Substitutions in a nanobody directed at a helix-turn-helix transcriptional regulator

The target was a helix-turn-helix transcriptional regulator from Actinotignum urinale.

Target sequence: MTSPLTPEQHVAWALARTVRSRREDLHMSQDDLAFSAGINRSTIQCLENAVSDLKTRVPANPRLHTLFKLADALDLTIGELLKDVEEAYGGPHASIDIEIRRNK

Starting nanobody, numbered sequentially along the chain: EVQLLESGGGLVQPGGSLRLSCAASGRPISTLLVAWFRQAPGKERELVSEIFLDGGIYYADSVKGRFTISRDNSKNTLYLQMNSLKPEDTAVYYCNALDPGSPNPLYYWGQGTLVTVSS

Here is the predicted structure of the unmutated complex.
């Protein structure tokens, strides 16, 4: 049995996946990334789990300045950081198939 | 695809213990975000506990100190040890998983196992 994610969750998970994958490619711990970006370690943990708070599980929605700090620390442009986020923002029901009816 | 099968539910007296199991197949459980939810009669499904990819663990305040989530990667199984059970713990317990590496992730659910805490 399965259930879908909300659009906000899709966006948050796309960012989480990018940050985690790039950090691991650079052989950085979460502590290393936090230090390099000037961001709390707990914030990195939340971002990589796609939430703003682990207790409430609200989908992550980092501020623009936080995104630039992450991009700099990960040696990415903001565009590279957000490539998959942009695709997720369209969701599974957007883009070239907009005539396809949505199912609930 | 991920399939989840819960077991271990039953009838127990207040103060008793049960261990729930969730056998996963299709993907290694170590690659998944895994959680236990529960739904009491007339209430919404609520998060009980979760293991994050980094090994961090969350417990709902109502179960903290009484319940322990764990997993055994060699058996591909998630567990919930429930001690000091109370009547308000009566619910159907669901195993939940999400593959955070998927470009189009979904929540996977088991069919649930009933836990009844009653005198």

All structures and effects on binding described here were computed, and none was measured.

1. E50Y/F52N/P103E was made on the starting binder, the initial baseline. E50 had formed a salt bridge with target R57, F52 had rested against target N49 and L54, and P103 had grazed target R17. The candidate was predicted to be far less able to bind. It had no reliable pose, plausibly because a charge pair and an aromatic contact were removed together.

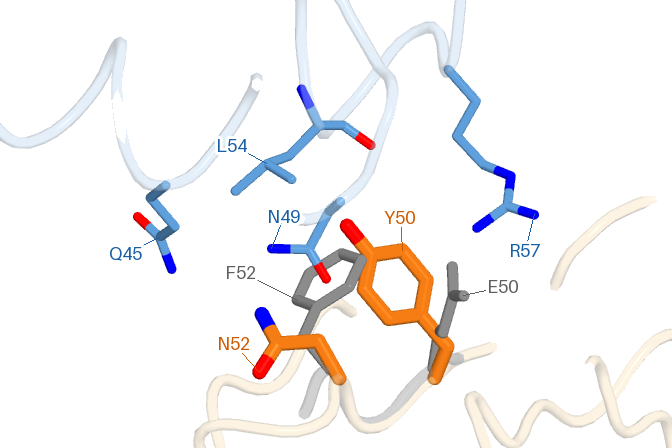
E50Y/F52N laid onto the earlier pose near target N49, L54 and R57, with old side chains gray, new ones orange and target residues blue. Dashes in these pictures mark polar contacts in a single prediction; the text goes by what most predictions agree on, which may be fewer bonds.

2. L98Q/P100F/L106M altered the binder's CDR3 loop, where L98 had contacted target L5 and W13, P100 had also met W13, and L106 had skimmed target T2 to L5. Predicted binding was much worse. No dependable placement emerged; a polar glutamine and a bulky phenylalanine may have spoiled the hydrophobic fit around W13.

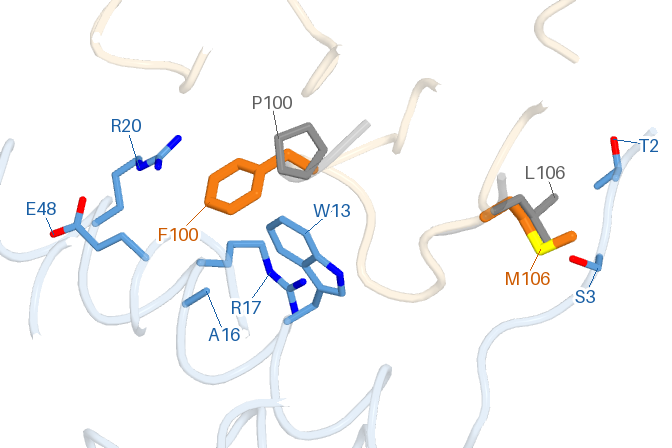
P100F/L106M with target T2, S3, W13 and R17.

3. In F52I/L106G/Y107F, Y107 was the best-connected residue replaced: it had paired backbones with target S3, leaned on L5 and hydrogen-bonded to Q9. F52 and L106 had their original contacts. The candidate was expected to bind far less tightly than the baseline. Its pose was uncertain, leaving the lost hydroxyl, the lost ring at 52 and a more flexible loop as possible causes.

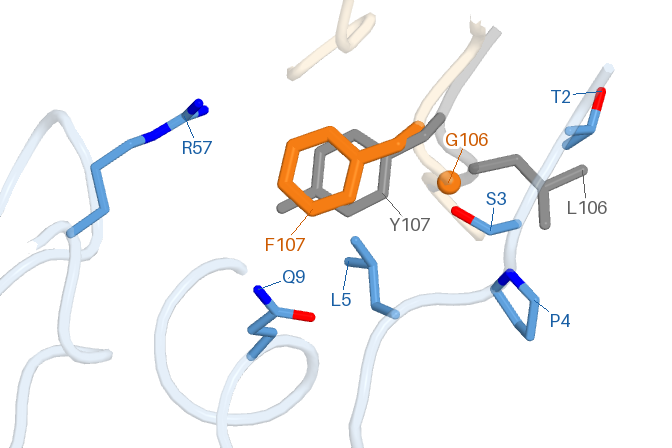
Y107F/L106G with target S3, L5 and Q9.

4. L53I/Y107V/Y108V replaced L53, which had lain against target R20, and two tyrosines lining target T2, S3, L5 and Q9. Computed affinity fell sharply. The binder could not be placed with confidence, and two valines perhaps covered too little of the target's N-terminal segment.

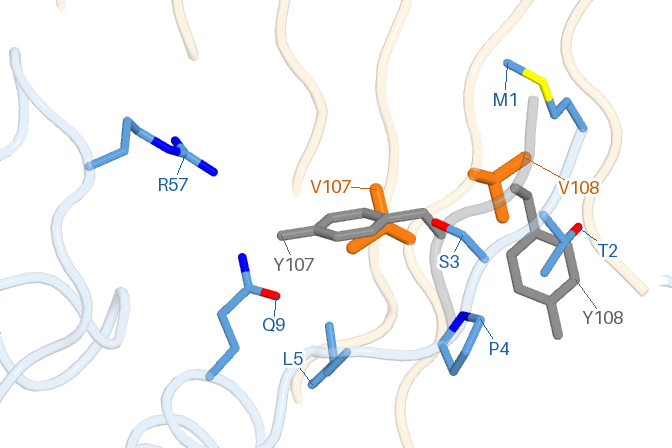
Y107V/Y108V with target T2, S3, L5 and Q9.

5. Y58H/N104S/Y108Q removed tyrosines that had met target K55 and T2, respectively, and an asparagine that had brushed target H10. The modelled complex appeared less stable than the baseline. All three new residues made only glancing contact. Binder L106 gained target P4, but L98 lost target L5 and Y107 its bond to target Q9, so reduced packing was a likely cause.

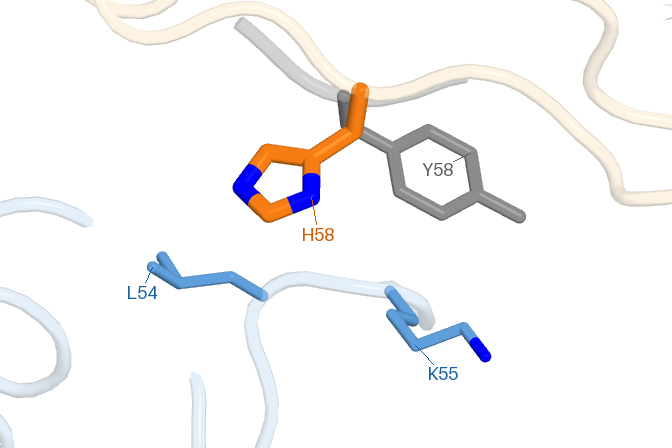
Y58H with target L54 and K55.

6. L33N/G101Y/P103R changed L33, which had sat against target W13, G101, which had grazed target R17 and R20, and P103, also near R17. Binding was predicted to worsen. Y101 lay against both arginines and hydrogen-bonded to R20, while R103 paired with target E87. However, N33 scarcely reached W13, binder D54 lost target Q45, and L98 lost target L5. These losses apparently outweighed the gains.

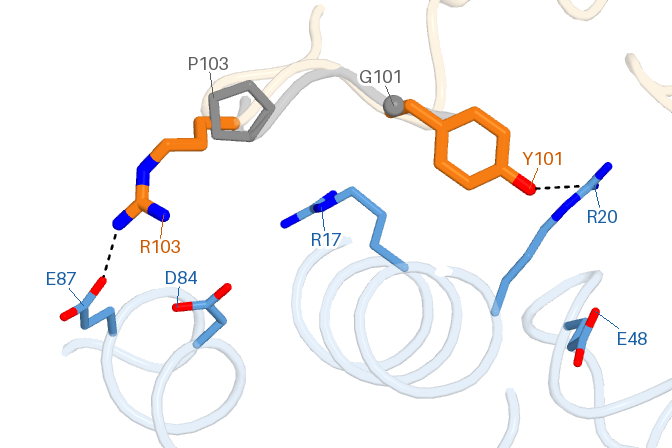
G101Y/P103R with target R17, R20 and E87.

7. D54G/L106Y/Y108A removed a hydrogen bond from D54 to target Q45 and changed two residues beside target T2. The candidate was predicted to be about as able to bind as the baseline, which was retained. G54 made no steady contact, A108 made little, and Y107 lost its bond to target Q9. In apparent compensation, Y106 settled against T2 and binder L53 gained target W13 and N49. Neither D54 nor Y108 seemed indispensable.

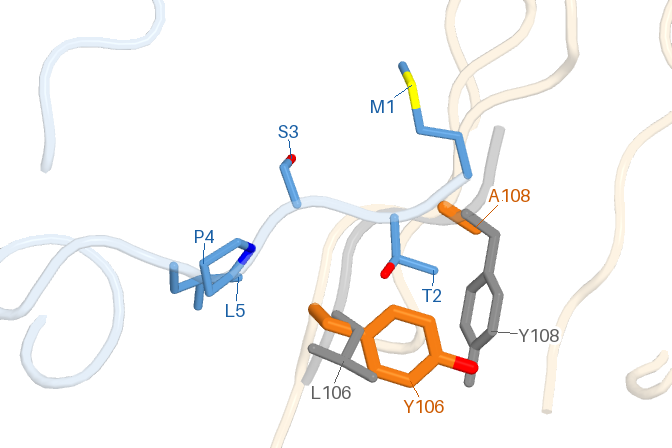
L106Y/Y108A with target M1, T2 and S3.

8. L33D/Y58K/P103V replaced residues that had faced target W13, K55 and, lightly, R17. The candidate probably bound much worse in the model. No trustworthy pose was found, although an acid beside a tryptophan and a lysine beside another lysine were both plausible liabilities.

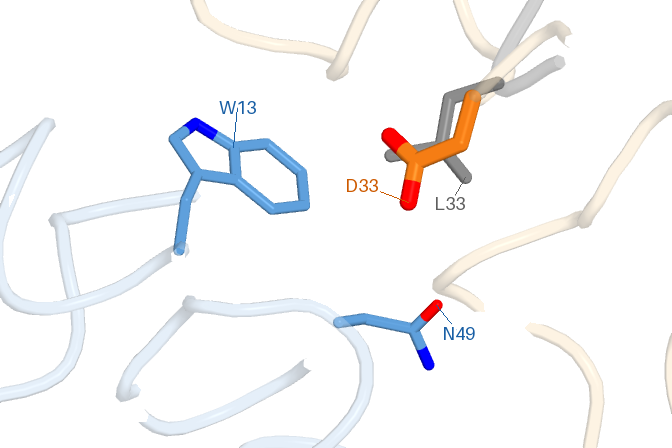
L33D with target W13 and N49.

9. D54E/G56L/G101R lengthened the acid bonded to target Q45 and added side chains at G56, which had no steady contact, and G101, near target R17 and R20. The candidate was expected to bind more tightly and became the baseline. L56 lay against target Q45 and L54, and R101 formed a salt bridge with target E24 despite the nearby positive charge of R20. E54 only brushed target Q30, while binder L53 gained packing and a backbone hydrogen bond with target N49. The two former glycine sites probably supplied useful new contact.

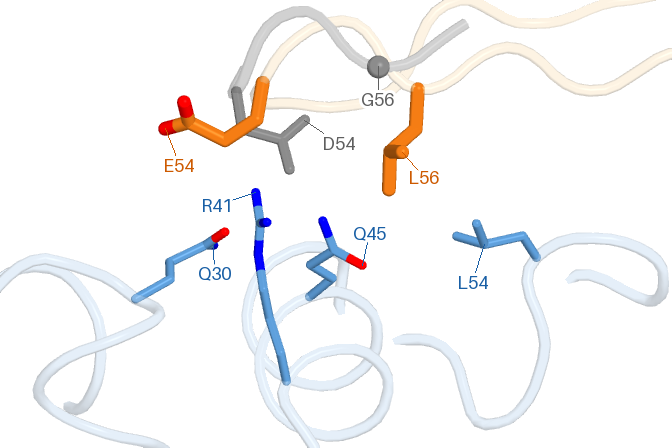
D54E/G56L with target Q30, Q45 and L54.

10. L33N/N104Y/L106E changed L33, originally against target W13, N104, now without a steady partner, and L106, now against target T2. Predicted affinity increased, and these substitutions were carried forward. N33 hydrogen-bonded to target N49 and E106 to T2, whereas Y104 remained free. Binder E54 met target Q30, though close to the like-charged E24, and Y58 reached target L54; binder L47 and L53 lost target R57 and N49, respectively. The new hydrogen bonds may explain the gain, but L33N had also occurred in candidate 6, so any benefit seemed to depend on context.

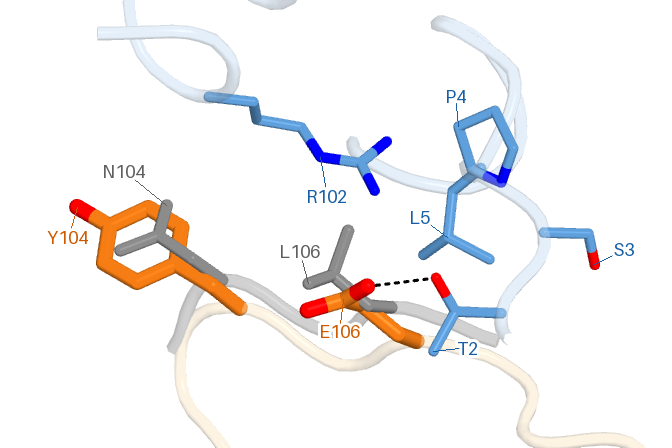
L106E/N104Y with target T2, S3 and L5.

11. E50H/L56T/L98Y/S102Y replaced the binder's partners for target R57, Q45 and W13, along with a serine grazing target R17. The modelled complex appeared far less stable than the baseline. It lacked a reliable pose. As in candidate 1, the acid facing R57 was gone, and tyrosine may also have been too large beside W13.

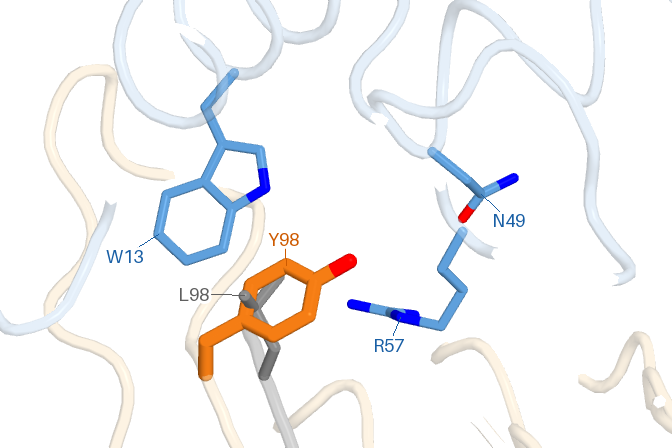
L98Y with target W13, N49 and R57.

12. L98M/R101H/P103D/P105M altered four CDR3 residues. L98 had contacted target W13, R101 target R20 and E24, and P105 target L5 and W13, while the backbone of P103 had bonded to target R17. Binding was predicted to worsen greatly. With no credible placement, the cause was unclear, though losing two prolines could have loosened the loop.

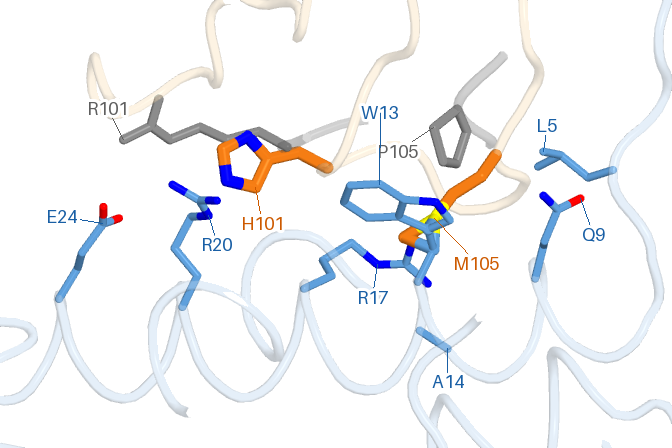
P105M/R101H with target L5, W13, R20 and E24.

13. E54N/R101D/S102E changed the charge at three sites. In this baseline E54 had formed salt bridges with target R20 and R23, despite nearby E24 and E48; R101 had paired with target E24, and S102 had skimmed target R17. The candidate was predicted to be much less able to bind. D101 paired with R20, but N54 merely grazed target Q30 and E102 barely reached R17. Binder N96 and Y107 lost target R57, although L47 regained it and Y104 met target H10 and P92. One new salt bridge apparently could not replace the original network.

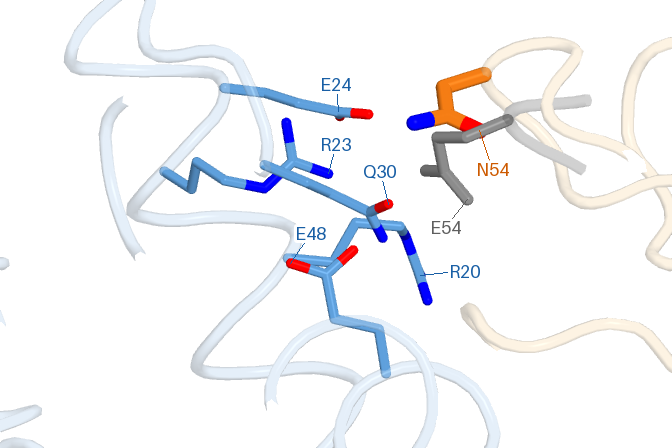
E54N with target R20, R23, E24 and Q30.

14. S102I/P105E/Y107I changed the serine near target R17, the proline against target L5 and W13, and the tyrosine that now contacted target S3, L5 and R57. Predicted binding was far worse. The pose was unresolved; a charge on the hydrophobic L5 and W13 surface and the loss of the tyrosine ring were both reasonable suspects.

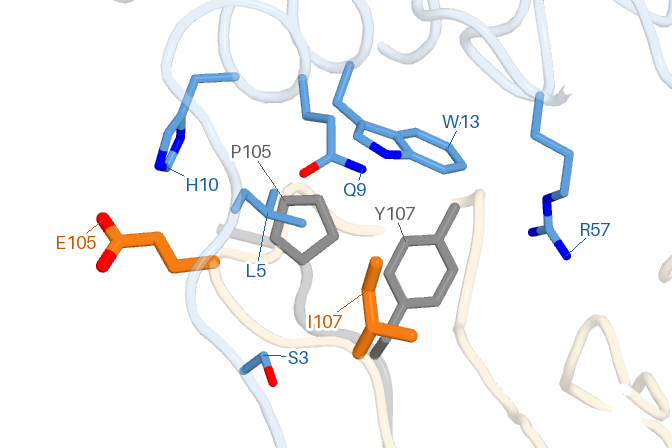
Y107I/P105E with target S3, L5, W13 and R57.

15. L56G/L98V/Y107D shortened side chains that had met target Q45, W13, and L5 and R57, respectively. The candidate was expected to bind much less tightly than the baseline. G56 hardly reached Q45, V98 had no steady partner, and D107 only brushed target M1 and T2. Binder F37 and N96 lost R57 and W109 lost its bond to target S3, although D61 regained a salt bridge with target K55. The smaller residues probably left the interface underfilled.

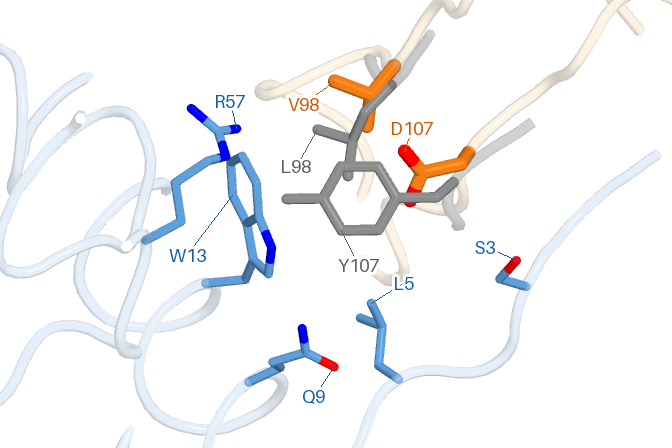
Y107D/L98V with target S3, L5, W13 and R57.

16. N96D/R101W/P103W/E106N replaced residues that had made polar contacts with target R57, E24, R17 and T2, in that order. Computed affinity dropped steeply. D96 formed a salt bridge with R57, W101 lay across target R20, S21 and E24, and W103 kept the backbone bond while reaching target D84. N106 lost T2, however, and binder E54 lost both salt bridges despite gaining a bond to target N49. Added bulk seemed a poor exchange for the charge pairs around R20, R23 and E24.

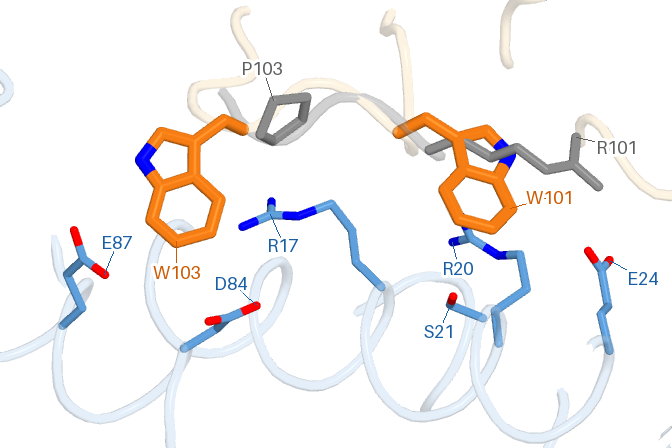
R101W/P103W with target R17, R20, E24 and D84.

17. L53Q/E54N/P103E/Y107W changed two residues engaging target R20, the proline bonded to target R17, and the tyrosine beside target S3, L5 and R57. The modelled complex appeared much less stable. No firm pose was obtained, so no single cause could be assigned, although E54N again removed the acid facing target R20 and R23.

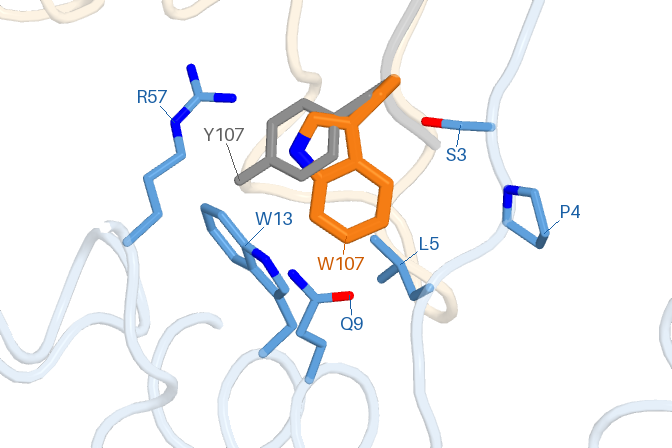
Y107W laid onto the earlier pose, with target S3, L5 and R57.

18. G55D/L98I/S102E/Y104N changed L98, against target W13, S102, grazing target R17, and two residues without steady contacts. Binding was predicted to improve, and the candidate became the baseline. I98 kept W13, E102 still barely reached R17, and D55 and N104 remained free. Binder L56 gained target L54, while P100 lost target R20 and R101 lay close to that like charge. These small shifts did not clearly explain the gain. The presence of S102E here suggested that the other substitutions had hurt candidate 13.

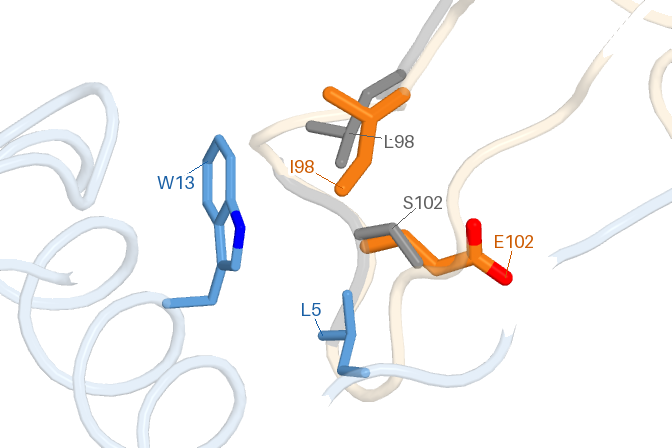
L98I/S102E with target L5 and W13.

Candidate 18 was the best design overall and was predicted, with a confident interface, to bind far better than the starting nanobody. It carried L33N/D54E/G55D/G56L/L98I/G101R/S102E/L106E, position 104 having returned to asparagine.

Final sequence: EVQLLESGGGLVQPGGSLRLSCAASGRPISTLNVAWFRQAPGKERELVSEIFLEDLIYYADSVKGRFTISRDNSKNTLYLQMNSLKPEDTAVYYCNAIDPREPNPEYYWGQGTLVTVSS

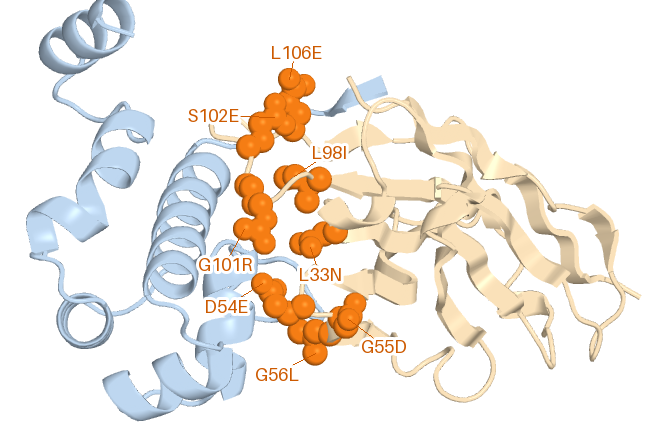
The whole final complex, with the target pale blue, the binder pale orange and side chains that differ from the start as orange spheres.

Because substitutions were always made in groups, the preferences of individual positions remained inferences. The predictions favored compact hydrophobic cover for target L5 and W13, supplied by leucine or isoleucine at binder position 98 and prolines at 100 and 105. Along target M1 to S3, they favored backbone pairing by binder Y107 and W109, with E106 hydrogen-bonding to T2. Every candidate that replaced Y107, even with another aromatic residue, was predicted to bind far worse.

Elsewhere the predictions favored matched charges: binder E50 opposite target R57, E54 opposite target R20 and R23, and R101 opposite target E24. Binder F52, L56 and Y58 provided nonpolar cover for target L54, and N33 a hydrogen bond to target N49. Positions 102, 104 and 108 appeared more tolerant. The changes to avoid, on these predictions, were breaking the charge pairs, shrinking the packing residues, putting charged or bulky side chains against W13, and replacing the CDR3 prolines, including P103.